Substitutions in a nanobody against a TfoX domain-containing protein

The target is a TfoX domain-containing protein from Actinomycetes: MAFDAELAERVRDVLGPRAGLAEKRMFSGLAFLLDGNMVCAVMSRGLMLRVGPDAYPTAIIQDGVSPFEMRGRAMNGWVLVDPAAVAGTDALIDWLDQGVRFAGGLPPGGTAKKKASRRTARGAAS

The starting nanobody, numbered sequentially along its chain: QVQLVESGGGSVQAGGSLRLSCAASGSTSGVYGMGWYRQAPGKQRELVAAIILGGMLIYADFVKGRFTISRDNAKNTVYLQMNSLKPEDTAVYYCKAKVKLPSSRPGSLSYWGQGTQVTVSS

Folding the sequences together gives this model.
Amino acid sequence: MAFDAELAERVRDVLGPRAGLAEKRMFSGLAFLLDGNMVCAVMSRGLMLRVGPDAYPTAIIQDGVSPFEMRGRAMNGWVLVDPAAVAGTDALIDWLDQGVRFAGGLPPGGTAKKKASRRTARGAAS
Amino acid sequence: QVQLVESGGGSVQAGGSLRLSCAASGSTSGVYGMGWYRQAPGKQRELVAAIILGGMLIYADFVKGRFTISRDNAKNTVYLQMNSLKPEDTAVYYCKAKVKLPSSRPGSLSYWGQGTQVTVSS
């Protein structure tokens, strides 16, 4: 598999059940989304986690945490957490809670972001 | 692979100032963050300030505007200007560098300096 299945199960256990939570298989991992916004992805290298731009500087200086990069560029607000840094359940919960807090503060993404637009088109009867 | 050389520590009266320097050498291309930590006797090492890739800055709450971290990219050197020093700032100050490992080996490494003593007399 392209991702750590045991870590994915642990992440599933910590995040669920939760309204709006979804999983999406990716080529390189298993993504977990909240209302269409990615919270994290379990990869073979560890846990890719969206902490957001405010928490990002504090997160990447932690032992076992590094910038997540795409095409050689660090993505502001995204970190890679080593498997060892989330081996303990408490550590995993703490990291995932940061991701949930950030994603939970975003407008609905993907398919969910269209709810408000549909109501204005129909008026009050719906 | 990264060597850190600290300087600028010493003794000062309360209310005084010191400027710490940390020069990085060796394989520095992977360095994405540098910062200062301190450790007083019997206490855990704690973050003071850091400067991150892209110029983002972090300060511990106890700094309260008294310290300023800066970087001289030409010299690969990070500075901590410490003003309005208090006796409770007495500690060994350590420089830390965070280095991204190559994509073939996940994770990062932390490199530490030897530490420089800061002593603030009441």
């Amino acid at each position: 598999m392209a991702f750590d299945a045991e870590l994915a199960e642990r992440v599933r256990d910590v995040l669920g059940p939760r309204a709006g939570l979804a999983e999406k298989r990716m080529f390189s991992g298993l993504a977990f989304l909240l209302d269409g916004n990615m919270v994290c992805a379990v990869m073979s290298r560890g846990l890719m986690l969206r902490v957001g731009p405010d928490a990002y500087p504090t997160a990447i200086i932690q032992d076992g945490v590094s910038p997540f990069e795409m095409r050689g560029r660090a993505m502001n607000g995204w970190v890679l957490v080593d498997p060892a840094a989330v081996a303990g359940t408490d550590a995993l919960i703490d990291w995932l809670d940061q991701g949930v807090r950030f994603a939970g503060g975003l407008p609905p993404g993907g398919t969910a972001k269209k709810k408000a637009s549909r109501r204005t088109a129909r008026g009050a009867a719906s | 692979q990264v060597q850190l050389v600290e300087s600028g520590g010493g003794s000062v009266q309360a209310g005084g100032s010191l400027r710490l320097s940390c020069a990085a050498s060796g394989s520095t291309s992977g360095v994405y963050g540098m910062g200062w930590y301190r450790q007083a006797p019997g206490k855990q090492r704690e973050l003071v300030a850091a400067i991150i890739l892209g110029g983002m800055l972090i300060y511990a709450d106890f700094v309260k505007g008294r310290f300023t971290i800066s970087r001289d990219n030409a010299k690969n050197t990070v500075y901590l200007q410490m003003n309005s020093l208090k006796p409770e700032d007495t500690a060994v100050y350590y420089c830390k560098a965070k280095v991204k490992l190559p994509s073939s080996r996940p994770g990062s490494l932390s490199y530490w300096g030897q530490g420089t003593q800061v002593t603030v007399s009441s």

All structures and binding outcomes here come from computation, not measurement.

How does the starting design respond to I58D in CDR2 and S108E in CDR3?

Result: Predicted binding is stronger, and this variant becomes the running best. Asp58 keeps isoleucine's contact with target Pro57 and adds Thr58. Glu108 hydrogen-bonds to the target backbone at Gly64, where serine used Val65, though it lies near the target's like-charged Asp82. Binder Tyr37, Leu47 and Ala50 also gain packing, which may outweigh that repulsion.

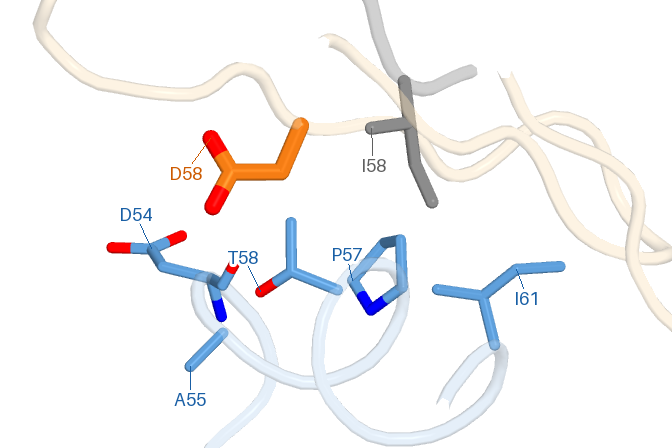
I58D near target Pro57 and Thr58, with the old side chain gray, the new one orange and target residues blue. Only one of the repeated predictions is pictured each time, with dashes for its possible hydrogen bonds; a bond that most other predictions lack is treated as absent in the text.

What do K98A and S110N, both in CDR3, do to the running best?

Result: The variant ranks lower. Lys98 lay against target Ile61 and hydrogen-bonded to the backbone of Ile60, Gln62 and Val65, whereas alanine only grazes Ile61. Asn110 preserves serine's hydrogen bond to target Asp63, so losing the lysine is the likelier cause.

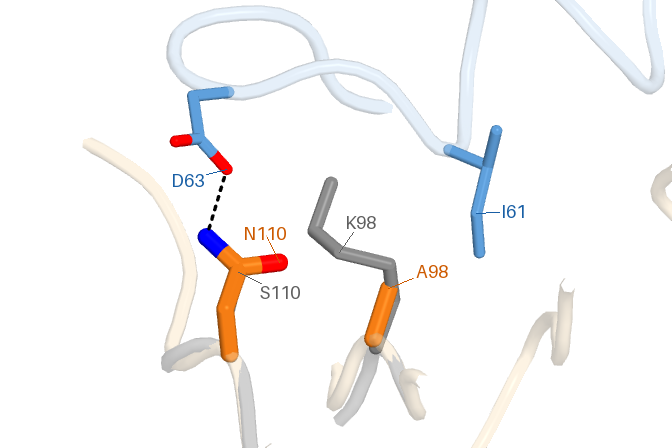
K98A and S110N near target Ile61 and Asp63, with the old binder overlaid on the new pose.

What if K98A comes with A50T in CDR2?

Result: This pair is predicted to weaken binding. Thr50 gains a backbone hydrogen bond to target Pro57 but gives up alanine's packing on Ile61. Lys98's bonds vanish again, suggesting that its long, positively charged side chain suits the backbone oxygens of this target stretch.

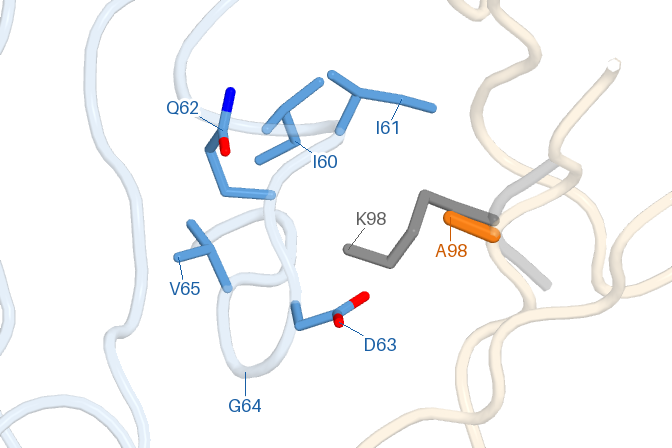
K98A beside target Ile60 through Val65.

How do K100H and S110H fare in CDR3?

Result: Predicted binding is far weaker, with no reliable placement of the nanobody. Lys100 had formed a salt bridge with target Glu69, and Ser110 a hydrogen bond with Asp63. Histidine is mostly uncharged and bulkier than serine, so either site could be responsible.

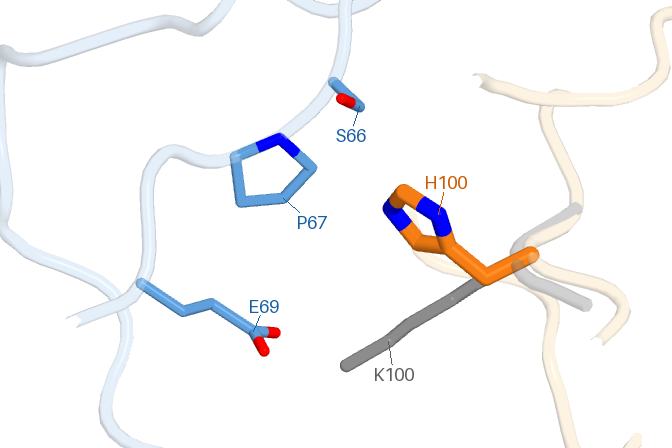
K100H overlaid on the earlier pose, near target Pro67 and Glu69.

What follows from G35W in CDR1 and G107D in CDR3?

Result: The predicted effect is strongly negative, and the binding geometry becomes uncertain. Gly35 just brushed target Ile61, and Gly107 had no lasting contact. Tryptophan may be too large for the space, while aspartate adds negative charge next to binder Glu108.

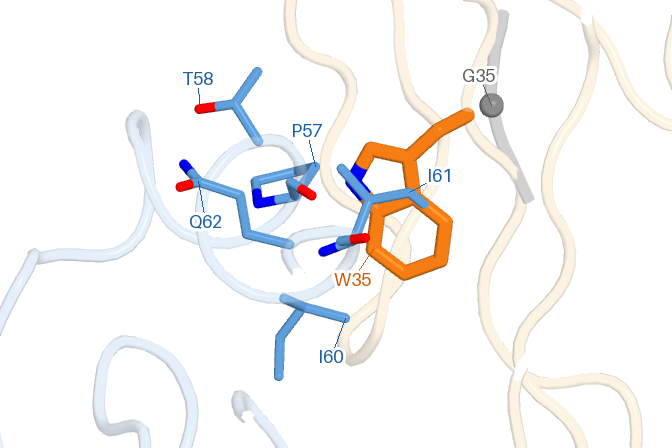
G35W overlaid on the earlier pose, near target Ile60 and Ile61.

What about G107K together with S110H?

Result: The variant is far inferior by the score and yields no dependable complex. Lysine replaces a glycine without a regular partner, and histidine again replaces the serine bonded to target Asp63. The recurrence casts suspicion on His110 without isolating it.

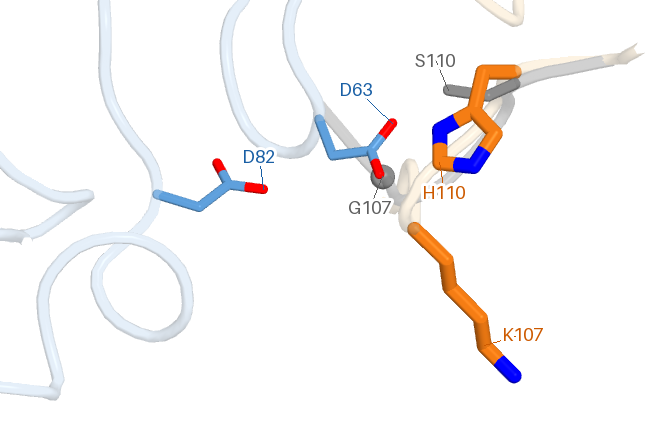
S110H and G107K overlaid on the earlier pose, near target Asp63 and Asp82.

How does Y32R in CDR1 combine with G107L and S110Y?

Result: It ranks much lower, with the docking unresolved. Tyr32 had rested on target Ile60, Ser66 and Pro67 and hydrogen-bonded to the Val65 backbone. Flexible, charged arginine probably suits that largely nonpolar patch poorly, though the added bulk at binder positions 107 and 110 may also matter.

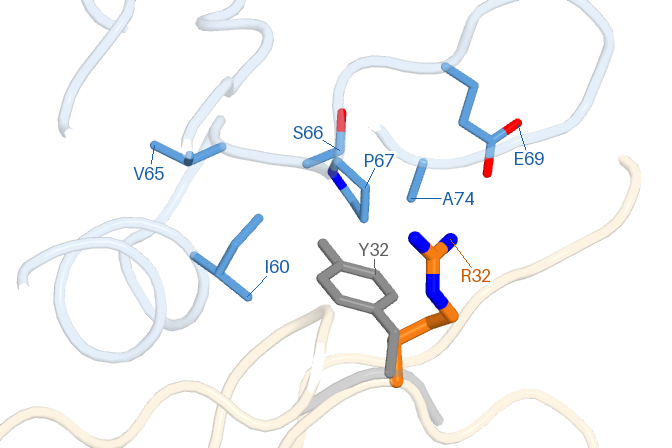
Y32R overlaid on the earlier pose, near target Ile60, Ser66 and Pro67.

What is the effect of L57F and D58E in CDR2?

Result: Predicted binding is about the same, so the running best stays. Phe57, like leucine, hardly reaches target Pro57. The longer Glu58 hydrogen-bonds to target Thr58 but leaves Pro57, and contacts gained and lost elsewhere appear to balance.

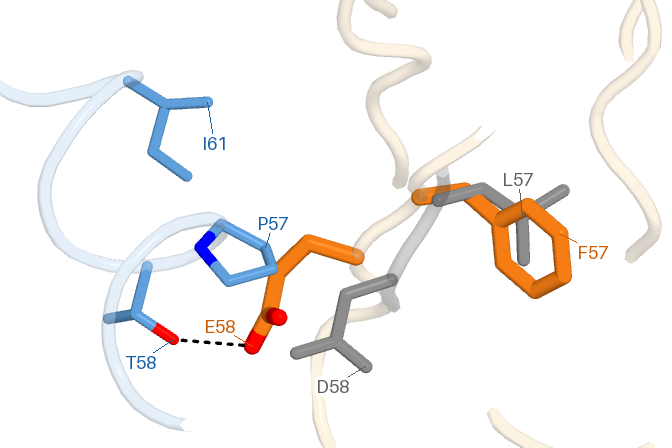
D58E and L57F near target Pro57 and Thr58, with the old binder overlaid on the new pose.

What happens with M56D in CDR2 and G107N in CDR3?

Result: The pair is predicted to strengthen binding and is carried forward. Met56 lay against target Pro53, Tyr56 and Asn76, while aspartate only skims Pro57 and Asn76. Asn107, however, hydrogen-bonds to target Arg45 and Asp82. Its neutral amide can both donate and accept hydrogen bonds, which plausibly suits these oppositely charged partners.

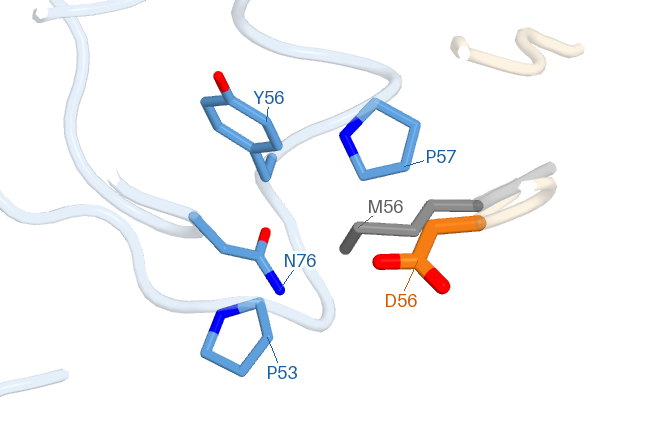
M56D near target Pro53, Tyr56, Pro57 and Asn76.

How does the running best respond to Y32S and D58N?

Result: Predicted binding is much weaker, and no trustworthy pose emerges. Serine is too small to cover target Ile60 and Pro67 as the tyrosine ring did. Asparagine keeps the shape of Asp58, which lay against target Pro57 and Thr58, so it seems the milder change.

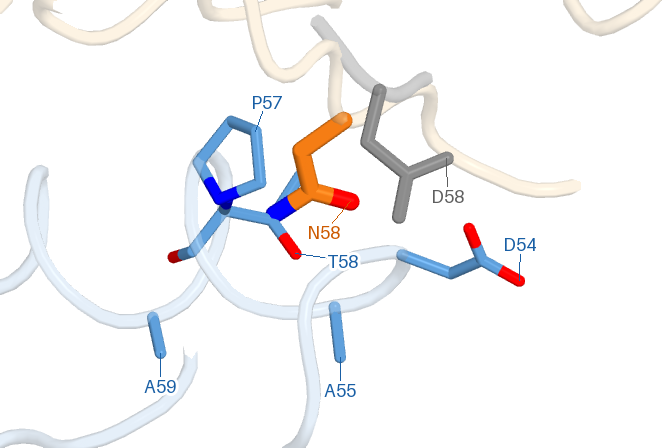
D58N overlaid on the earlier pose, near target Pro57 and Thr58.

What does Y32V do alongside I52E in CDR2?

Result: The variant ranks far lower and cannot be placed with confidence. Valine removes the ring at binder position 32. Glutamate puts a charge where Ile52 nestled against target Tyr56, Pro57 and Ile60, so both substitutions probably disturb hydrophobic packing.

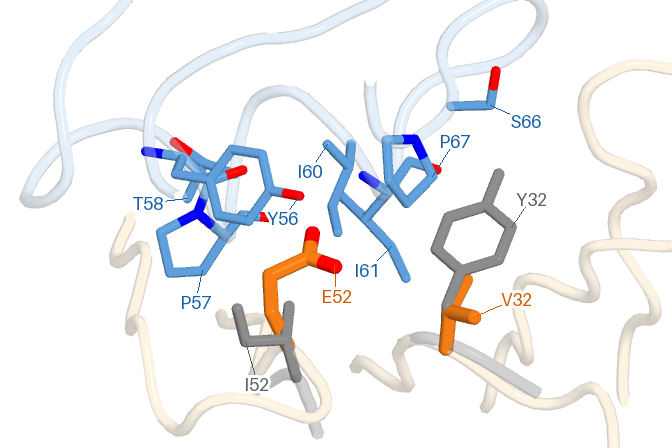
Y32V and I52E overlaid on the earlier pose, near target Tyr56, Pro57, Ile60 and Pro67.

What comes of Y32S and M34G in CDR1 with K96S in CDR3?

Result: The predicted effect is sharply negative, leaving no settled arrangement. Besides losing the Tyr32 ring, the binder loses Lys96, which formed a salt bridge with target Asp63 and hydrogen-bonded to the Ile61 backbone. Met34 had little target contact, but glycine there might loosen the nanobody's fold.

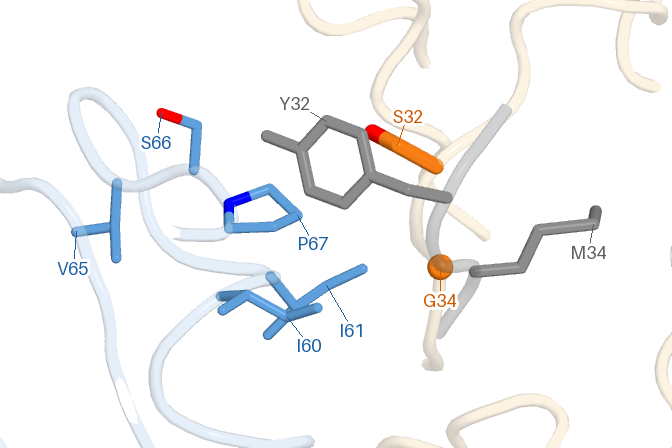
Y32S and M34G overlaid on the earlier pose, near target Ile60, Ile61 and Pro67.

How do K98L and S104D perform in CDR3?

Result: They are predicted to weaken binding greatly, and the pose is uncertain. Leucine's side chain cannot supply Lys98's hydrogen bonds to the target backbone. Ser104 had a backbone hydrogen bond with target Arg45, and whether aspartate keeps it is unknown.

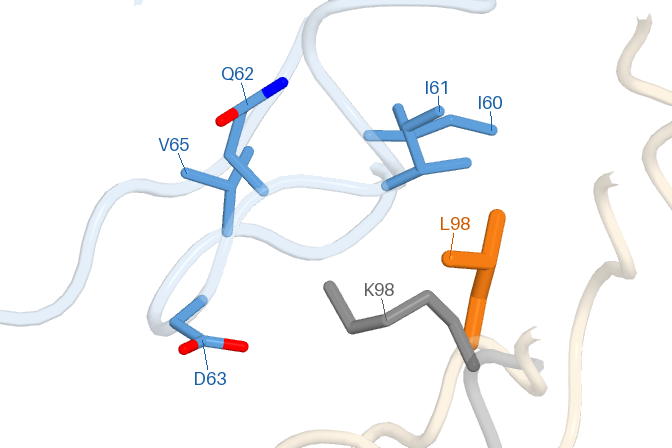
K98L near target Ile60, Ile61, Gln62 and Val65.

What if Y32S is paired with K98I?

Result: This variant is much inferior by the score, with no convincing docked structure. It removes both the ring on target Ile60 and Pro67 and the amine bonded to the nearby backbone. Isoleucine's hydrocarbon apparently cannot compensate.

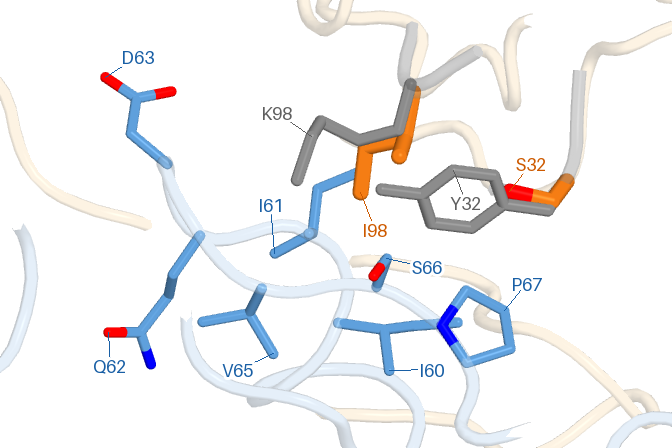
K98I and Y32S overlaid on the earlier pose, near target Ile60, Gln62, Val65 and Pro67.

What do Y32F, K100L and S104P do together?

Result: Predicted binding is stronger, giving a new running best. Phe32 keeps the packing on target Ile60, though not tyrosine's other contacts. Leu100 trades lysine's hydrogen bonds with target Ser66 and Pro67 for nonpolar contact with Pro67. Pro104 loses serine's bond to target Arg45 but may stiffen CDR3. The tyrosine hydroxyl appears dispensable, although no single substitution can be credited.

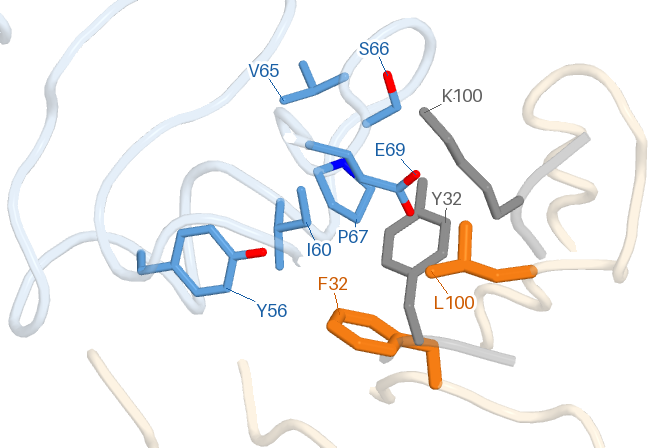
Y32F and K100L near target Ile60, Ser66 and Pro67.

How do L53I and Y59L in CDR2 affect the running best?

Result: The variant ranks higher and is kept. Binder position 53 makes no consistent contact before or after. Leu59 settles against target Asn76, whereas tyrosine only brushed Thr58. The pose shifts: binder Phe32 and Glu108 gain packing on target Ser66, Ile52 regains target Ile60, and Asp58 loses its contacts. The benefit may come from this overall reseating.

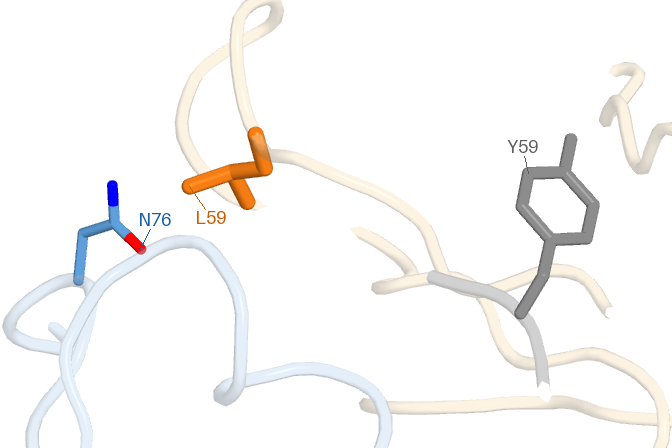
Y59L near target Asn76, with the old binder overlaid on the new pose.

What is the outcome of G33V, I52V and P106R, one in each CDR?

Result: Predicted binding is far weaker. Val33 presses on target Ile60 and Ile61, which glycine scarcely reached, while the shorter Val52 loses target Tyr56. Arg106 replaces a marginal proline contact with a salt bridge to target Glu69 and a backbone hydrogen bond to Arg45. Binder Leu47 and Ala50 lose packing, perhaps because Val33 props the surfaces apart.

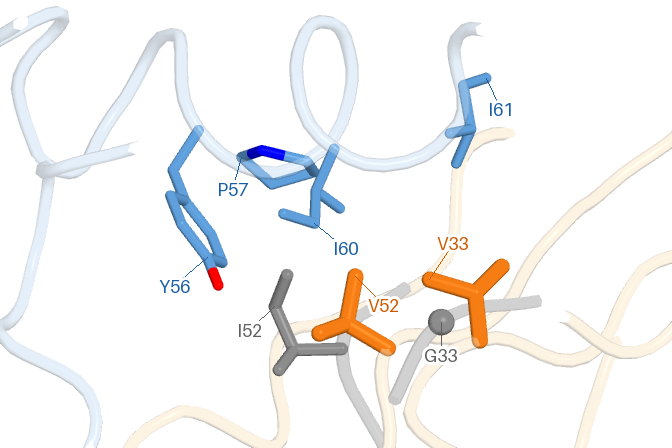
I52V and G33V near target Tyr56, Pro57, Ile60 and Ile61.

And what of P106R with D58L?

Result: The predicted effect is strongly negative. Leu58 lies against target Pro57, Thr58 and Ile61, where aspartate no longer had a steady partner, and Arg106 again pairs with target Glu69. Yet the pose shifts, and binder Leu47, Ala50 and Ile52 each lose some packing. The new contacts may displace better ones, but they do not readily explain so large a drop.

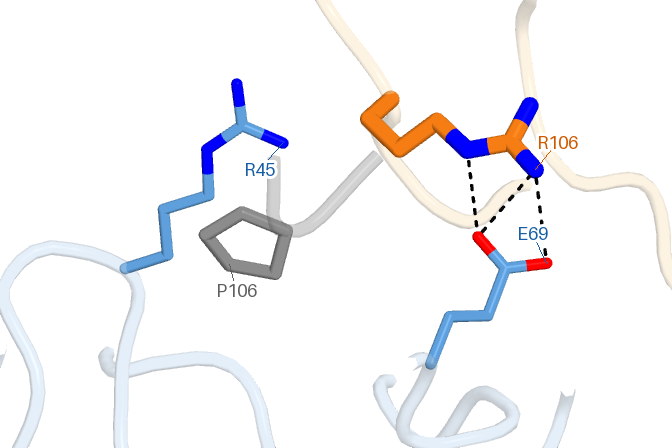
P106R near target Arg45 and Glu69, with the old binder overlaid on the new pose.

The best design overall carries Y32F, L53I, M56D, I58D, Y59L, K100L, S104P, G107N and S108E. It ranks far above the start, with a confidently predicted interface: QVQLVESGGGSVQAGGSLRLSCAASGSTSGVFGMGWYRQAPGKQRELVAAIIIGGDLDLADFVKGRFTISRDNAKNTVYLQMNSLKPEDTAVYYCKAKVLLPSPRPNELSYWGQGTQVTVSS

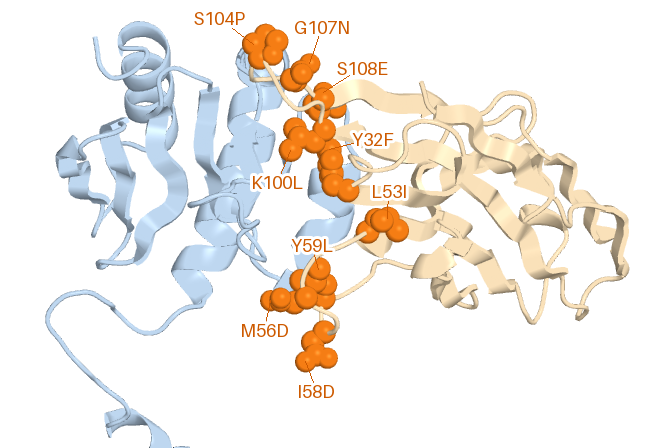
The final complex, with the target pale blue, the binder pale orange and side chains that differ from the start as orange spheres.

The predictions favor hydrophobic cover for target Tyr56, Pro57, Ile60, Ile61 and Pro67, provided by an aromatic ring at binder position 32, Ile52, a small Ala50 and framework Leu47 and Phe62. Beside that patch, they favor lysines at binder positions 96 and 98 for target Asp63 and the neighboring backbone, with a small hydrogen-bonding residue at 110. At the edges of the final model, binder Asp56 pairs with target Arg73, Arg105 with target Glu69, and Leu59 rests on target Asn76.

Because substitutions came in groups, the cautions are inferences. The predictions disfavor removing the ring at binder position 32, replacing Lys98 with a nonpolar residue, charging position 52, adding bulk at 33, 35 or 110, and placing arginine at 106. They also suggest that a new contact is worth little when the central packing loosens.